Client: The target is an ankyrin repeat protein from Pithovirus LCPAC401, possibly just one domain of it: MKIMYNIRIVSFQLACARGQIEIVKSYIPYITPEEVRSDNNRAFGYACALGGLEMAQLLVKSFNLTKEDVRSGDNFALQKACDNNQIETAKWLVETFDFTKDDICAKNNFMIWAACWTGSILTVKWLVKEFKLTIQDLNRINPRISSFQAACEMGHFKIVKWLAEEFNLIERDDRAIECARTGGYEEIERWLVERFK

The starting nanobody, numbered sequentially, is: QVQLQESGGGLVQAGGSLRLSCAVSGINVNGYLMYWYRQAPGKQRELVAIIIDDDYTFYADSAKGRFTISRDNTKNTVYLQMDNLKPEDTAVYYCNAERRGQQYWGQGTQVTVSS

In silico complex, binder last:
């Protein structure tokens, strides 16, 4: 079965996001070093977000992407891998291009906050364990609420439970309860109330 | 279990507007390429719009300037705003989620544009 997709119209960047290795290879001879790096290495960022590890590695190898390229756009590629729960890619980026805890905790711990907001549970667990994030890291406000509160407001119950257990969160957090209520997640709200007794 | 459920279709006069919704459960829309397709009677299914990121979308030529794809990660829902509708937009509209060859499809919602 063949869904009619005009592959000739699909941009190089979309093929990267789709993980279409052979299509991307067919583009490589025609993509300039400047084009592949355009818009803060958007093609690489989408490979990391959705295209899979093999695609990300293909781009690095084929275009000789440097540490500066990989880290461009305020660590756009790593952020996108984390936002999309692409753990293998995120681990590879950190190991290969020397991302540090300072990189992970930048922008007031936005990376863990965004992972909680998006429901990226594998990313949350990995960031916490790999970089030994503390309760202070979890408690940073971004921009209105903490990472834990973001998970509550967005209804990510598995993340809420995991963080609560991992950090032994037992002290009453009225804002977390309010966030669950604001999001309309009664199950989370009830769970928090019972836990914080 | 992954489910994509389209809604918001219906009958509308030419020049009118409709907003389609695709409510998703079982997966996080943020981790997938999200598409709208349409299929008119007797025709092949065709791409309408793609959303990769909140700031990065693609449109078929027939949809450019009239349709807007968006998503709300808080509701795990994808939208297609269709403005200035024409009779040739009459079709069943399908939501699709794709990640590296894995695809999930909705059942479709009928849009009928009368002249």
């Amino acid at each position: 079965m063949k869904i009619m997709y005009n592959i000739r119209i699909v941009s190089f960047q979309l093929a990267c996001a789709r993980g279409q290795i052979e299509i991307v290879k067919s583009y490589i001879p025609y993509i300039t070093p400047e084009e592949v790096r355009s818009d803060n290495n958007r093609a690489f960022g989408y490979a990391c977000a959705l295209g899979g590890l093999e695609m990300a590695q293909l781009l690095v190898k084929s275009f000789n992407l440097t540490k500066e390229d990989v880290r461009s756009g305020d660590n756009f590629a790593l952020q996108k891998a984390c936002d999309n729960n692409q753990i293998e890619t995120a681990k590879w980026l950190v190991e290969t291009f020397d991302f540090t805890k300072d990189d992970i905790c930048a922008k007031n711990n936005f990376m863990i906050w965004a992972a909680c907001w998006t429901g990226s549970i594998l990313t949350v667990k990995w960031l916490v364990k790999e970089f030994k994030l503390t309760i202070q890291d979890l408690n940073r406000i971004n921009p209105r609420i903490s990472s834990f509160q973001a998970a509550c407001e967005m209804g990510h119950f598995k993340i809420v439970k995991w963080l609560a257990e991992e950090f032994n969160l037992i002290e009453r957090d009225d804002r977390a309860i309010e966030c669950a209520r604001t999001g309309g997640y009664e199950e989370i709200e009830r769970w928090l109330v019972e836990r914080f007794k | 279990q992954v489910q994509l459920q389209e809604s918001g279709g219906g009958l509308v006069q030419a020049g009118g507007s409709l907003r389609l919704s695709c409510a998703v459960s079982g997966i996080n829309v943020n981790g997938y390429l999200m598409y709208w397709y349409r299929q008119a009677p007797g025709k092949q299914r065709e791409l309408v719009a793609i959303i990769i990121d909140d700031d990065y979308t693609f449109y078929a030529d027939s949809a450019k300037g009239r349709f807007t794809i968006s998503r709300d990660n808080t509701k795990n829902t994808v939208y297609l705003q269709m403005d200035n509708l024409k009779p040739e937009d009459t079709a069943v509209y399908y939501c699709n989620a794709e990640r590296r060859g894995q695809q999930y499809w909705g059942q479709g919602t009928q849009v009928t544009v009368s002249s």

Consultant: All the structures and outcomes here are computed predictions, not laboratory measurements.

Client: What happens if the binder's Glu98, in CDR3, changes to Arg?

Consultant: Predicted affinity is much lower. Glu98 forms a salt bridge with the target's Arg18, and the mutant cannot be placed reliably. Putting one positive charge beside another probably turns attraction into repulsion.

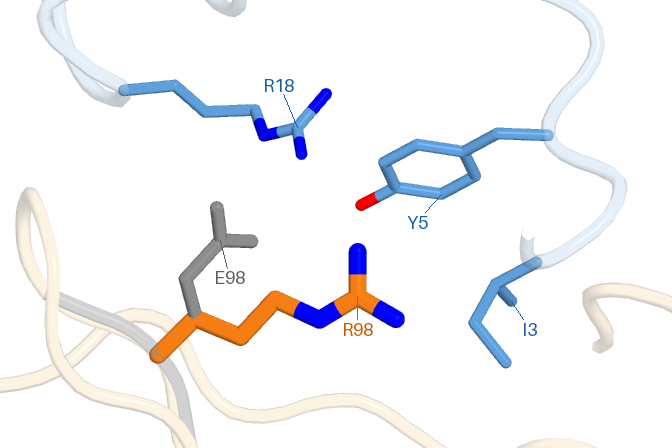
Glu98 to Arg, overlaid on the parent pose near Arg18, with the old side chain gray, the new one orange and target residues blue. Dashes in these pictures mark polar contacts in a single prediction; the text goes by what most predictions agree on, which may be fewer bonds.

Client: And Asn30 to Ile with Leu33 to His, in CDR1?

Consultant: That is a large predicted loss. Asn30 only grazes the target, while Leu33 rests against its Ala17, Arg18 and Leu50. The mutant has no dependable pose. Polar histidine may suit that largely nonpolar patch poorly, but either change could be responsible.

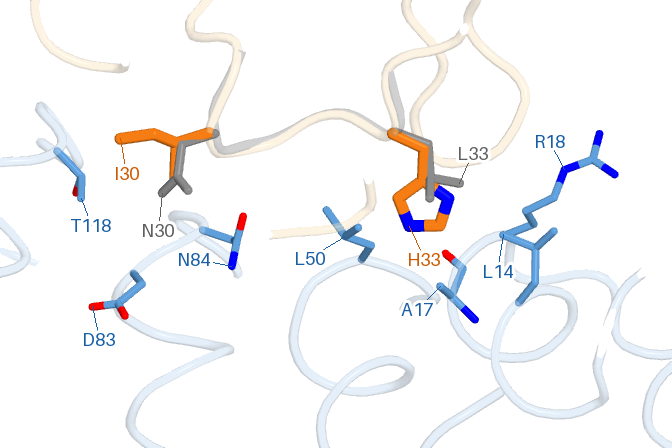
Asn30 to Ile and Leu33 to His, overlaid on the parent pose near Ala17, Arg18, Leu50 and Asn84.

Client: What about Tyr56 to Thr, in CDR2?

Consultant: It is predicted to be very harmful. Tyr56 hydrogen-bonds to the target's Gln13 and lies against Arg42 and Tyr46. Threonine is probably too short to replace the ring, and the mutant's placement becomes uncertain.

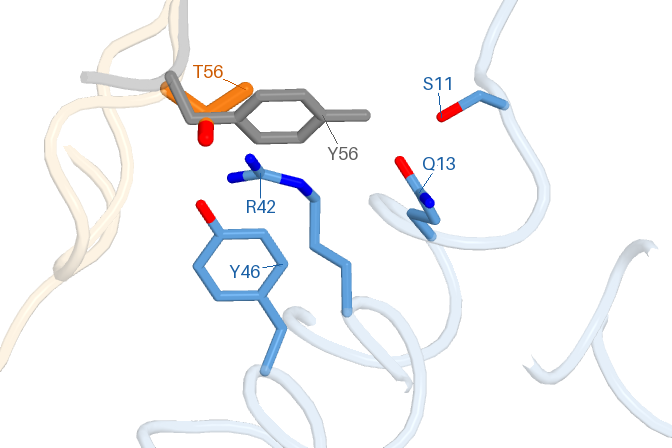
Tyr56 to Thr, overlaid on the parent pose near Gln13, Arg42 and Tyr46.

Client: Suppose Asn28 goes to Ser and Asn30 to Lys.

Consultant: This CDR1 mutant comes out behind in the prediction. Asn28 hydrogen-bonds to the backbone of the target's Thr118, which Asn30 brushes. With no trustworthy pose for the mutant, the contacts cannot say which change matters.

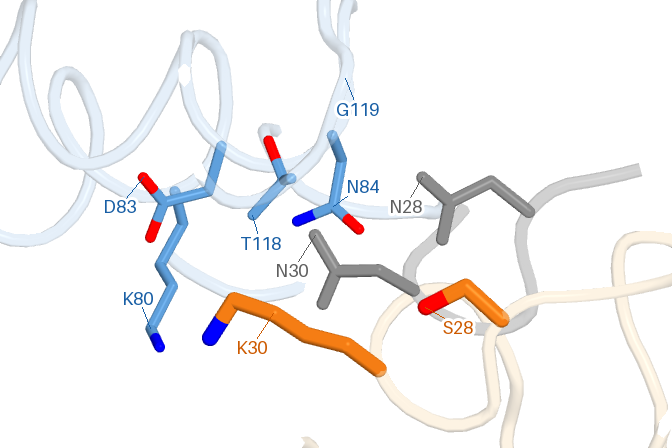
Asn28 to Ser and Asn30 to Lys, near Asp83, Asn84 and Thr118.

Client: How about Tyr35 to Asp in CDR1, with Arg99 to Met in CDR3?

Consultant: The pair is predicted to be harmless, without being helpful. Tyr35's hydrogen bond to the target's Arg18 gives way to a faint contact, and Met99, like Arg99, only skims Gln86. That bond seems dispensable, unless the changes offset each other.

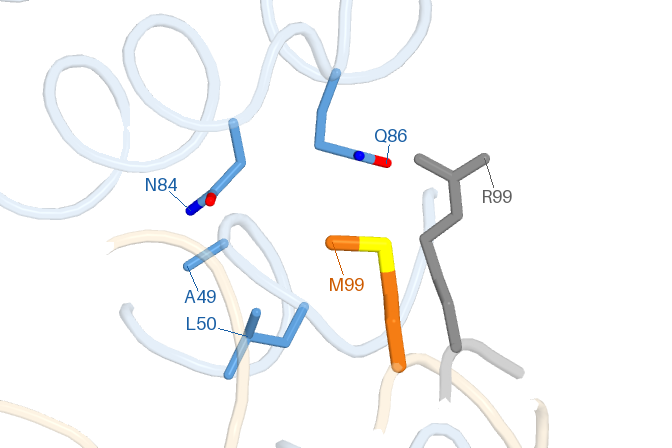
Arg99 to Met, near Leu50 and Gln86.

Client: What does Tyr56 to Phe do?

Consultant: Predicted affinity is much higher. Removing the hydroxyl ends the hydrogen bond to the target's Gln13, but the ring now sits against Gln13, Leu14, Arg42 and Tyr46. The backbone of the binder's Asp55 also gains a hydrogen bond to Arg42. A purely nonpolar ring seems to settle better against these helices. This becomes the parent sequence.

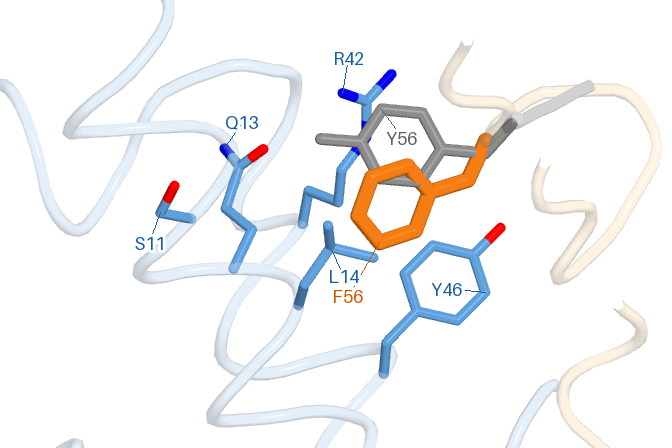
Tyr56 to Phe, with Gln13, Leu14, Arg42 and Tyr46.

Client: And Asn28 to Phe?

Consultant: Predicted affinity is about the same. The hydrogen bond to the target's Thr118 backbone is exchanged for ring contacts with Thr118 and Met154, while the binder's Phe56 loses touch with Leu14. It looks like an even trade, and Asn28 stays.

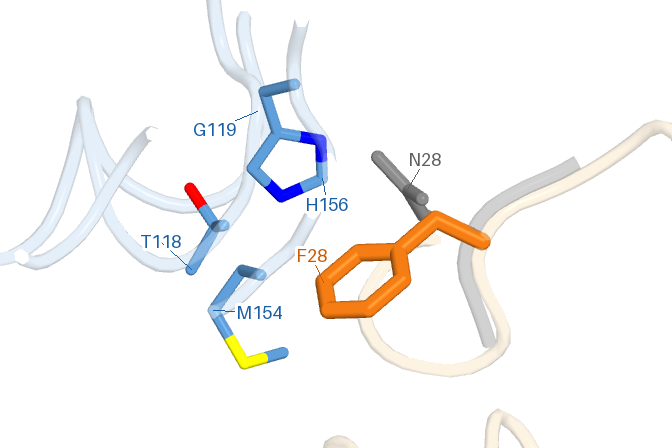
Asn28 to Phe, near Thr118 and Met154.

Client: What of Asp53 to Asn in CDR2, with Arg100 to Tyr in CDR3?

Consultant: By the model, this mutant is far less likely to bind. Asp53 forms a salt bridge with the target's Lys80 and hydrogen-bonds to Tyr46, while Arg100 lies against Gly51. No reliable pose emerges. Losing the negative charge could be costly, but so could a rigid ring at position 100.

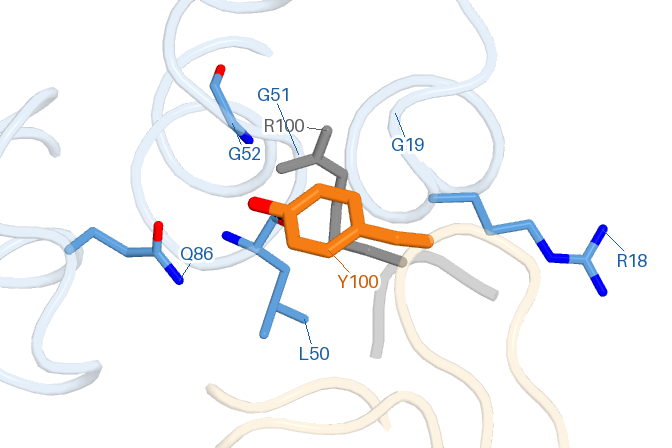
Arg100 to Tyr, near Leu50, Gly51 and Gln86.

Client: How does Ile50 to Tyr fare, in CDR2?

Consultant: It is a predicted loss. Both side chains contact the target's Leu14, but in the mutant the binder's Phe56 no longer does. The bulkier tyrosine may disturb the fit around that leucine.

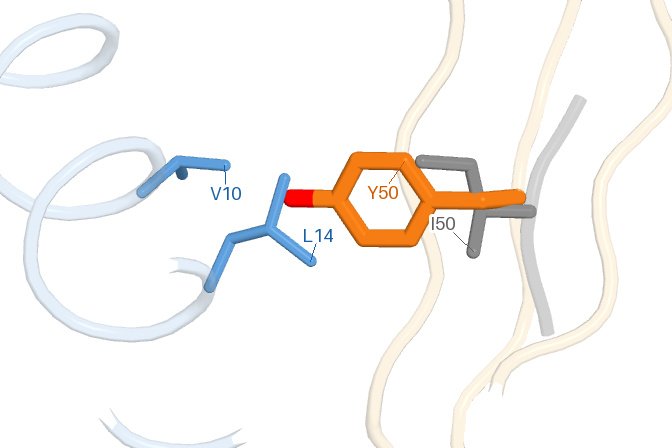
Ile50 to Tyr, beside Val10 and Leu14.

Client: And Gly31 to Met, in CDR1?

Consultant: That comes out ahead in the prediction. Glycine scarcely reaches the target's Leu50 and Asn84, whereas methionine nestles against Asn84 and Ser120. Filling that space apparently outweighs the contacts that the binder's Phe56 and Phe58 lose with Leu14 and Val10. Met31 joins the parent sequence.

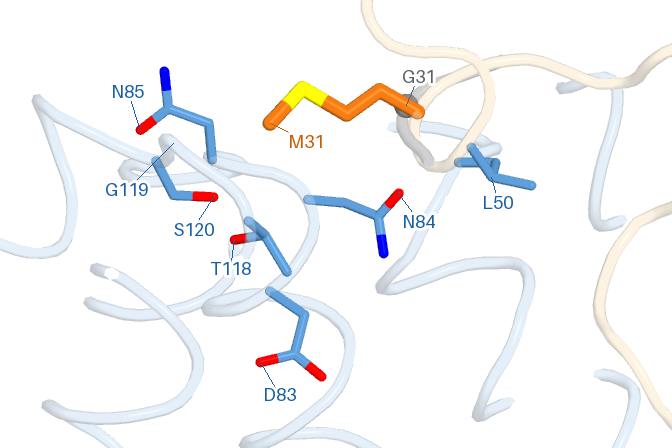
Gly31 to Met, with Leu50, Asn84 and Ser120.

Client: What if Leu33 becomes Glu?

Consultant: Predicted affinity is far lower. Leu33 leans on the target's Arg18 and Leu50, and the mutant finds no convincing pose. Despite the nearby arginine, this spot probably needs a nonpolar side chain, and burying a charge is expensive.

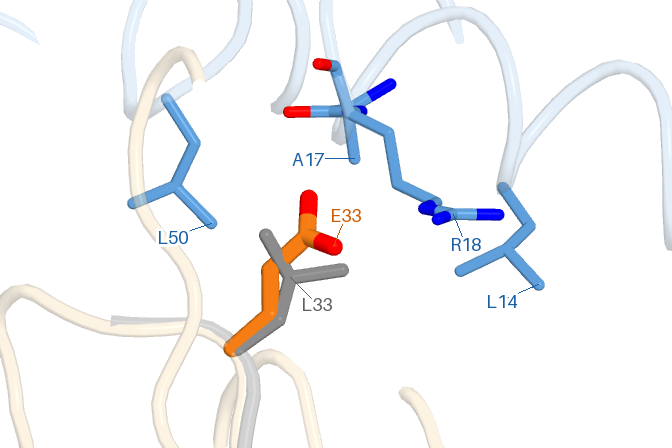
Leu33 to Glu, overlaid on the parent pose near Ala17, Arg18 and Leu50.

Client: What about Phe58 to Ile, in CDR2?

Consultant: It is predicted to be helpful. Phe58 only brushes the target's Val10, but isoleucine fits against both Val10 and Leu14, and the binder's Asp55 gains a hydrogen bond to Tyr46. A compact, branched side chain seems to suit this hydrophobic surface better. The parent sequence takes Ile58.

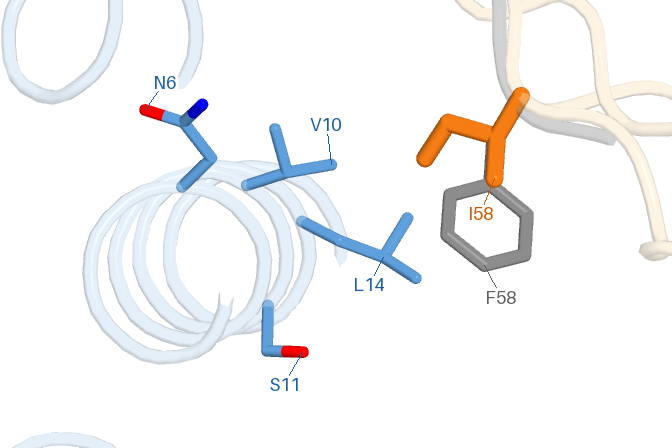
Phe58 to Ile, beside Val10 and Leu14.

Client: And Tyr35 to Gln?

Consultant: The prediction hardly moves. Glutamine keeps the hydrogen bond to the target's Arg18, and the binder's Glu98 adds close contact with that arginine. The ring appears unnecessary here, but without a predicted gain, Tyr35 remains.

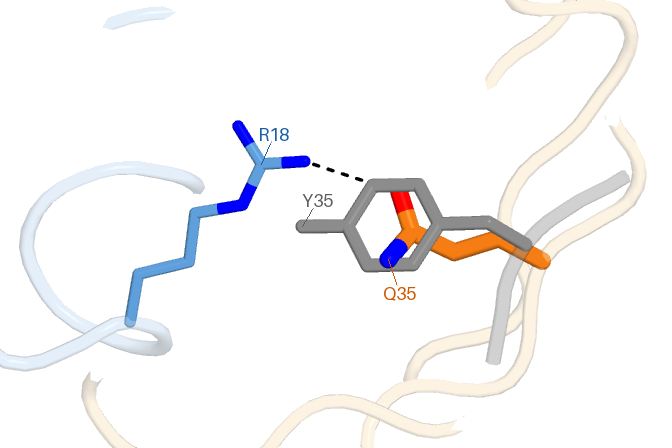
Tyr35 to Gln, beside Arg18.

Client: What happens if Phe56 now returns to Tyr?

Consultant: Predicted affinity is lower. The hydrogen bond to the target's Gln13 returns, and the binder's Arg100 gains contacts with Leu50, but Asp55 loses its hydrogen bonds to Arg42 and Tyr46. The hydroxyl seems to cost the neighboring residue more than it contributes.

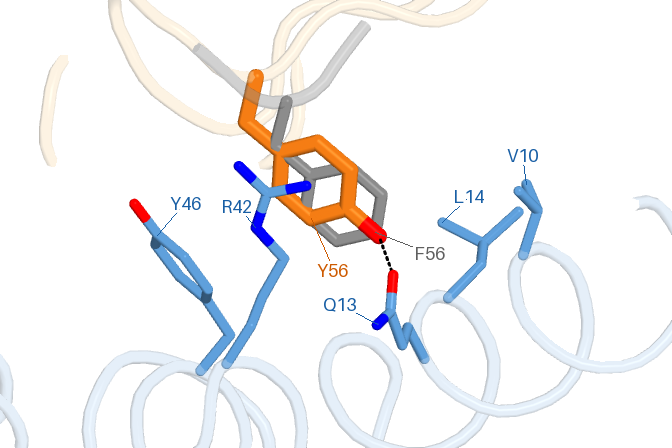
Phe56 to Tyr, with Gln13, Arg42 and Tyr46.

Client: How about Asn30 to His with Arg99 to Gln?

Consultant: Together they give a predicted gain. His30 rests on the target's Thr118, which Asn30 only grazes. Gln99 gives up the hydrogen bond that Arg99 by now makes to the backbone of Asn84, while the binder's Arg100 gains one to the backbone of Leu50. Neither change can be credited alone, and both enter the parent sequence.

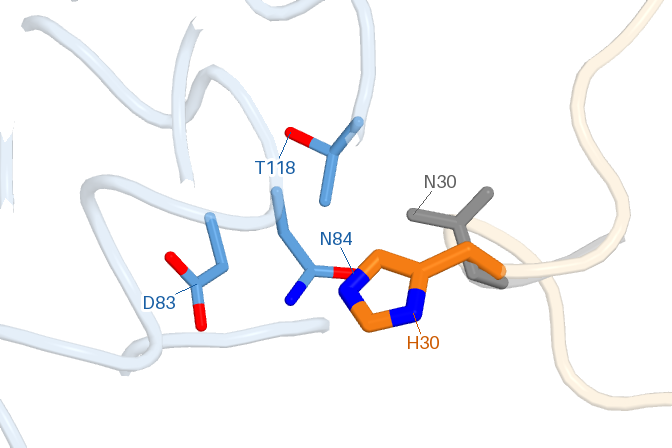
Asn30 to His, near Asp83, Asn84 and Thr118.

Client: And Val29 to Ser with Met31 to Gly, in CDR1?

Consultant: The mutant comes out far behind in the prediction. Position 29 has no lasting target contact either way, but glycine forfeits methionine's fit against the target's Asn84, Asn85 and Ser120. CDR2 gains contacts with Ala17 and Lys80 yet loses hydrogen bonds to Tyr46 and Arg42. Methionine's earlier predicted benefit suggests its removal matters, though Ser29 may also unsettle the loop.

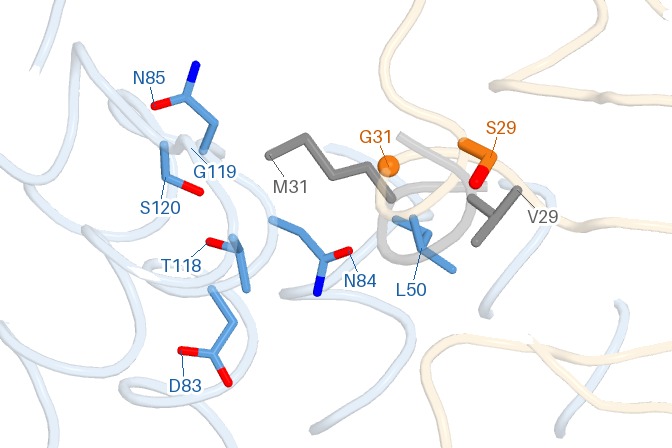
Val29 to Ser and Met31 to Gly, with Asn84, Asn85 and Ser120.

Client: What about Ile50 to Leu with Asp53 to Ser?

Consultant: They are predicted to be harmful. The new leucine still meets the target's Leu14, and Ser53 keeps the hydrogen bond to Tyr46, but the salt bridge to Lys80 disappears, as does the contact between the binder's Leu33 and Ala17. The missing charge is a plausible cause, though it is not tested alone.

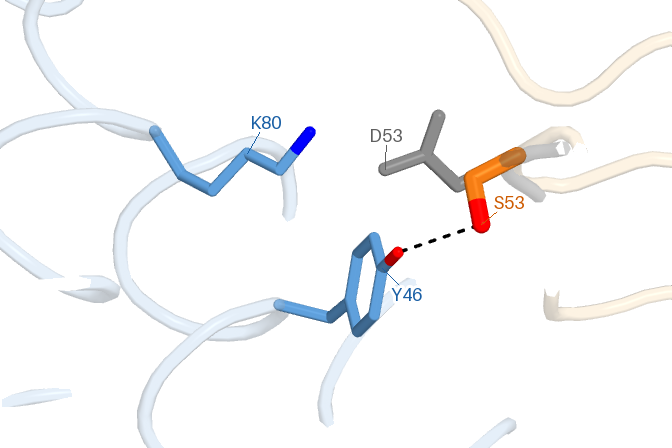
Asp53 to Ser, with Tyr46 and Lys80.

Client: And Leu33 to Ile?

Consultant: Predicted affinity is essentially unchanged. Isoleucine holds on to the target's Ala17 and Arg18 but not its Leu50, and the binder's Ile50 slips away from Leu14. Keeping a similar nonpolar side chain seems sufficient, and Leu33 stays.

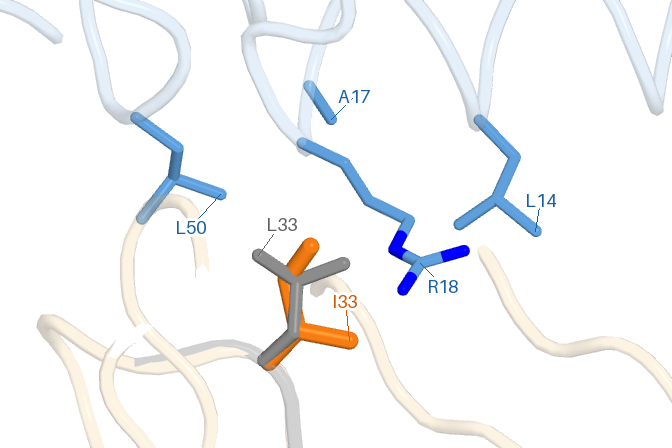
Leu33 to Ile, near Ala17, Arg18 and Leu50.

Client: Which design is best overall?

Consultant: The one carrying Asn30 to His, Gly31 to Met, Tyr56 to Phe, Phe58 to Ile and Arg99 to Gln. Its predicted affinity is far higher than the starting nanobody's, and its interface is modelled with confidence: QVQLQESGGGLVQAGGSLRLSCAVSGINVHMYLMYWYRQAPGKQRELVAIIIDDDFTIYADSAKGRFTISRDNTKNTVYLQMDNLKPEDTAVYYCNAEQRGQQYWGQGTQVTVSS

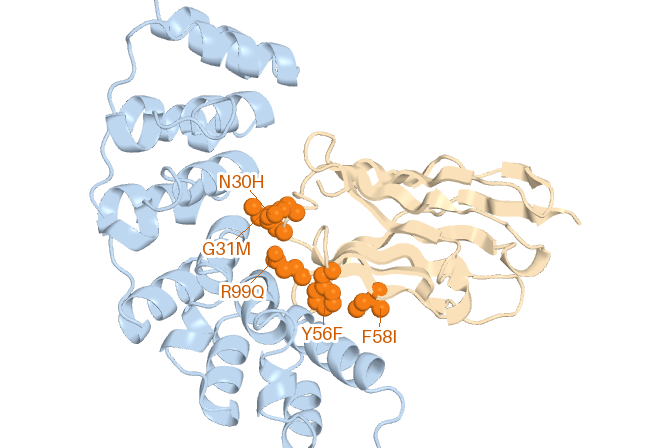
The final complex, with the target pale blue, the binder pale orange and the side chains that differ from the start as orange spheres.

Client: So what does this target want from a binder?

Consultant: The predictions favor well-fitted nonpolar side chains along its helices: Phe at binder position 56 against the target's Gln13, Arg42 and Tyr46, Ile at 50 and 58 around Leu14, and Leu or Ile at 33 against Ala17 and Arg18. They also favor Met at 31, reaching toward Asn84 and Ser120.

Opposite the target's positive charges, they favor acids: Glu98 for Arg18 and, less certainly, Asp53 for Lys80. His30 with Gln99 is favored as a pair, and Arg100 is best retained, though it is never changed alone. Positions 28 and 35 tolerate some variety.

The predictions argue against a positive charge at 98, a charged or polar residue at 33, glycine at 31, a bulky ring at 50, and either a small side chain or tyrosine's hydroxyl at 56.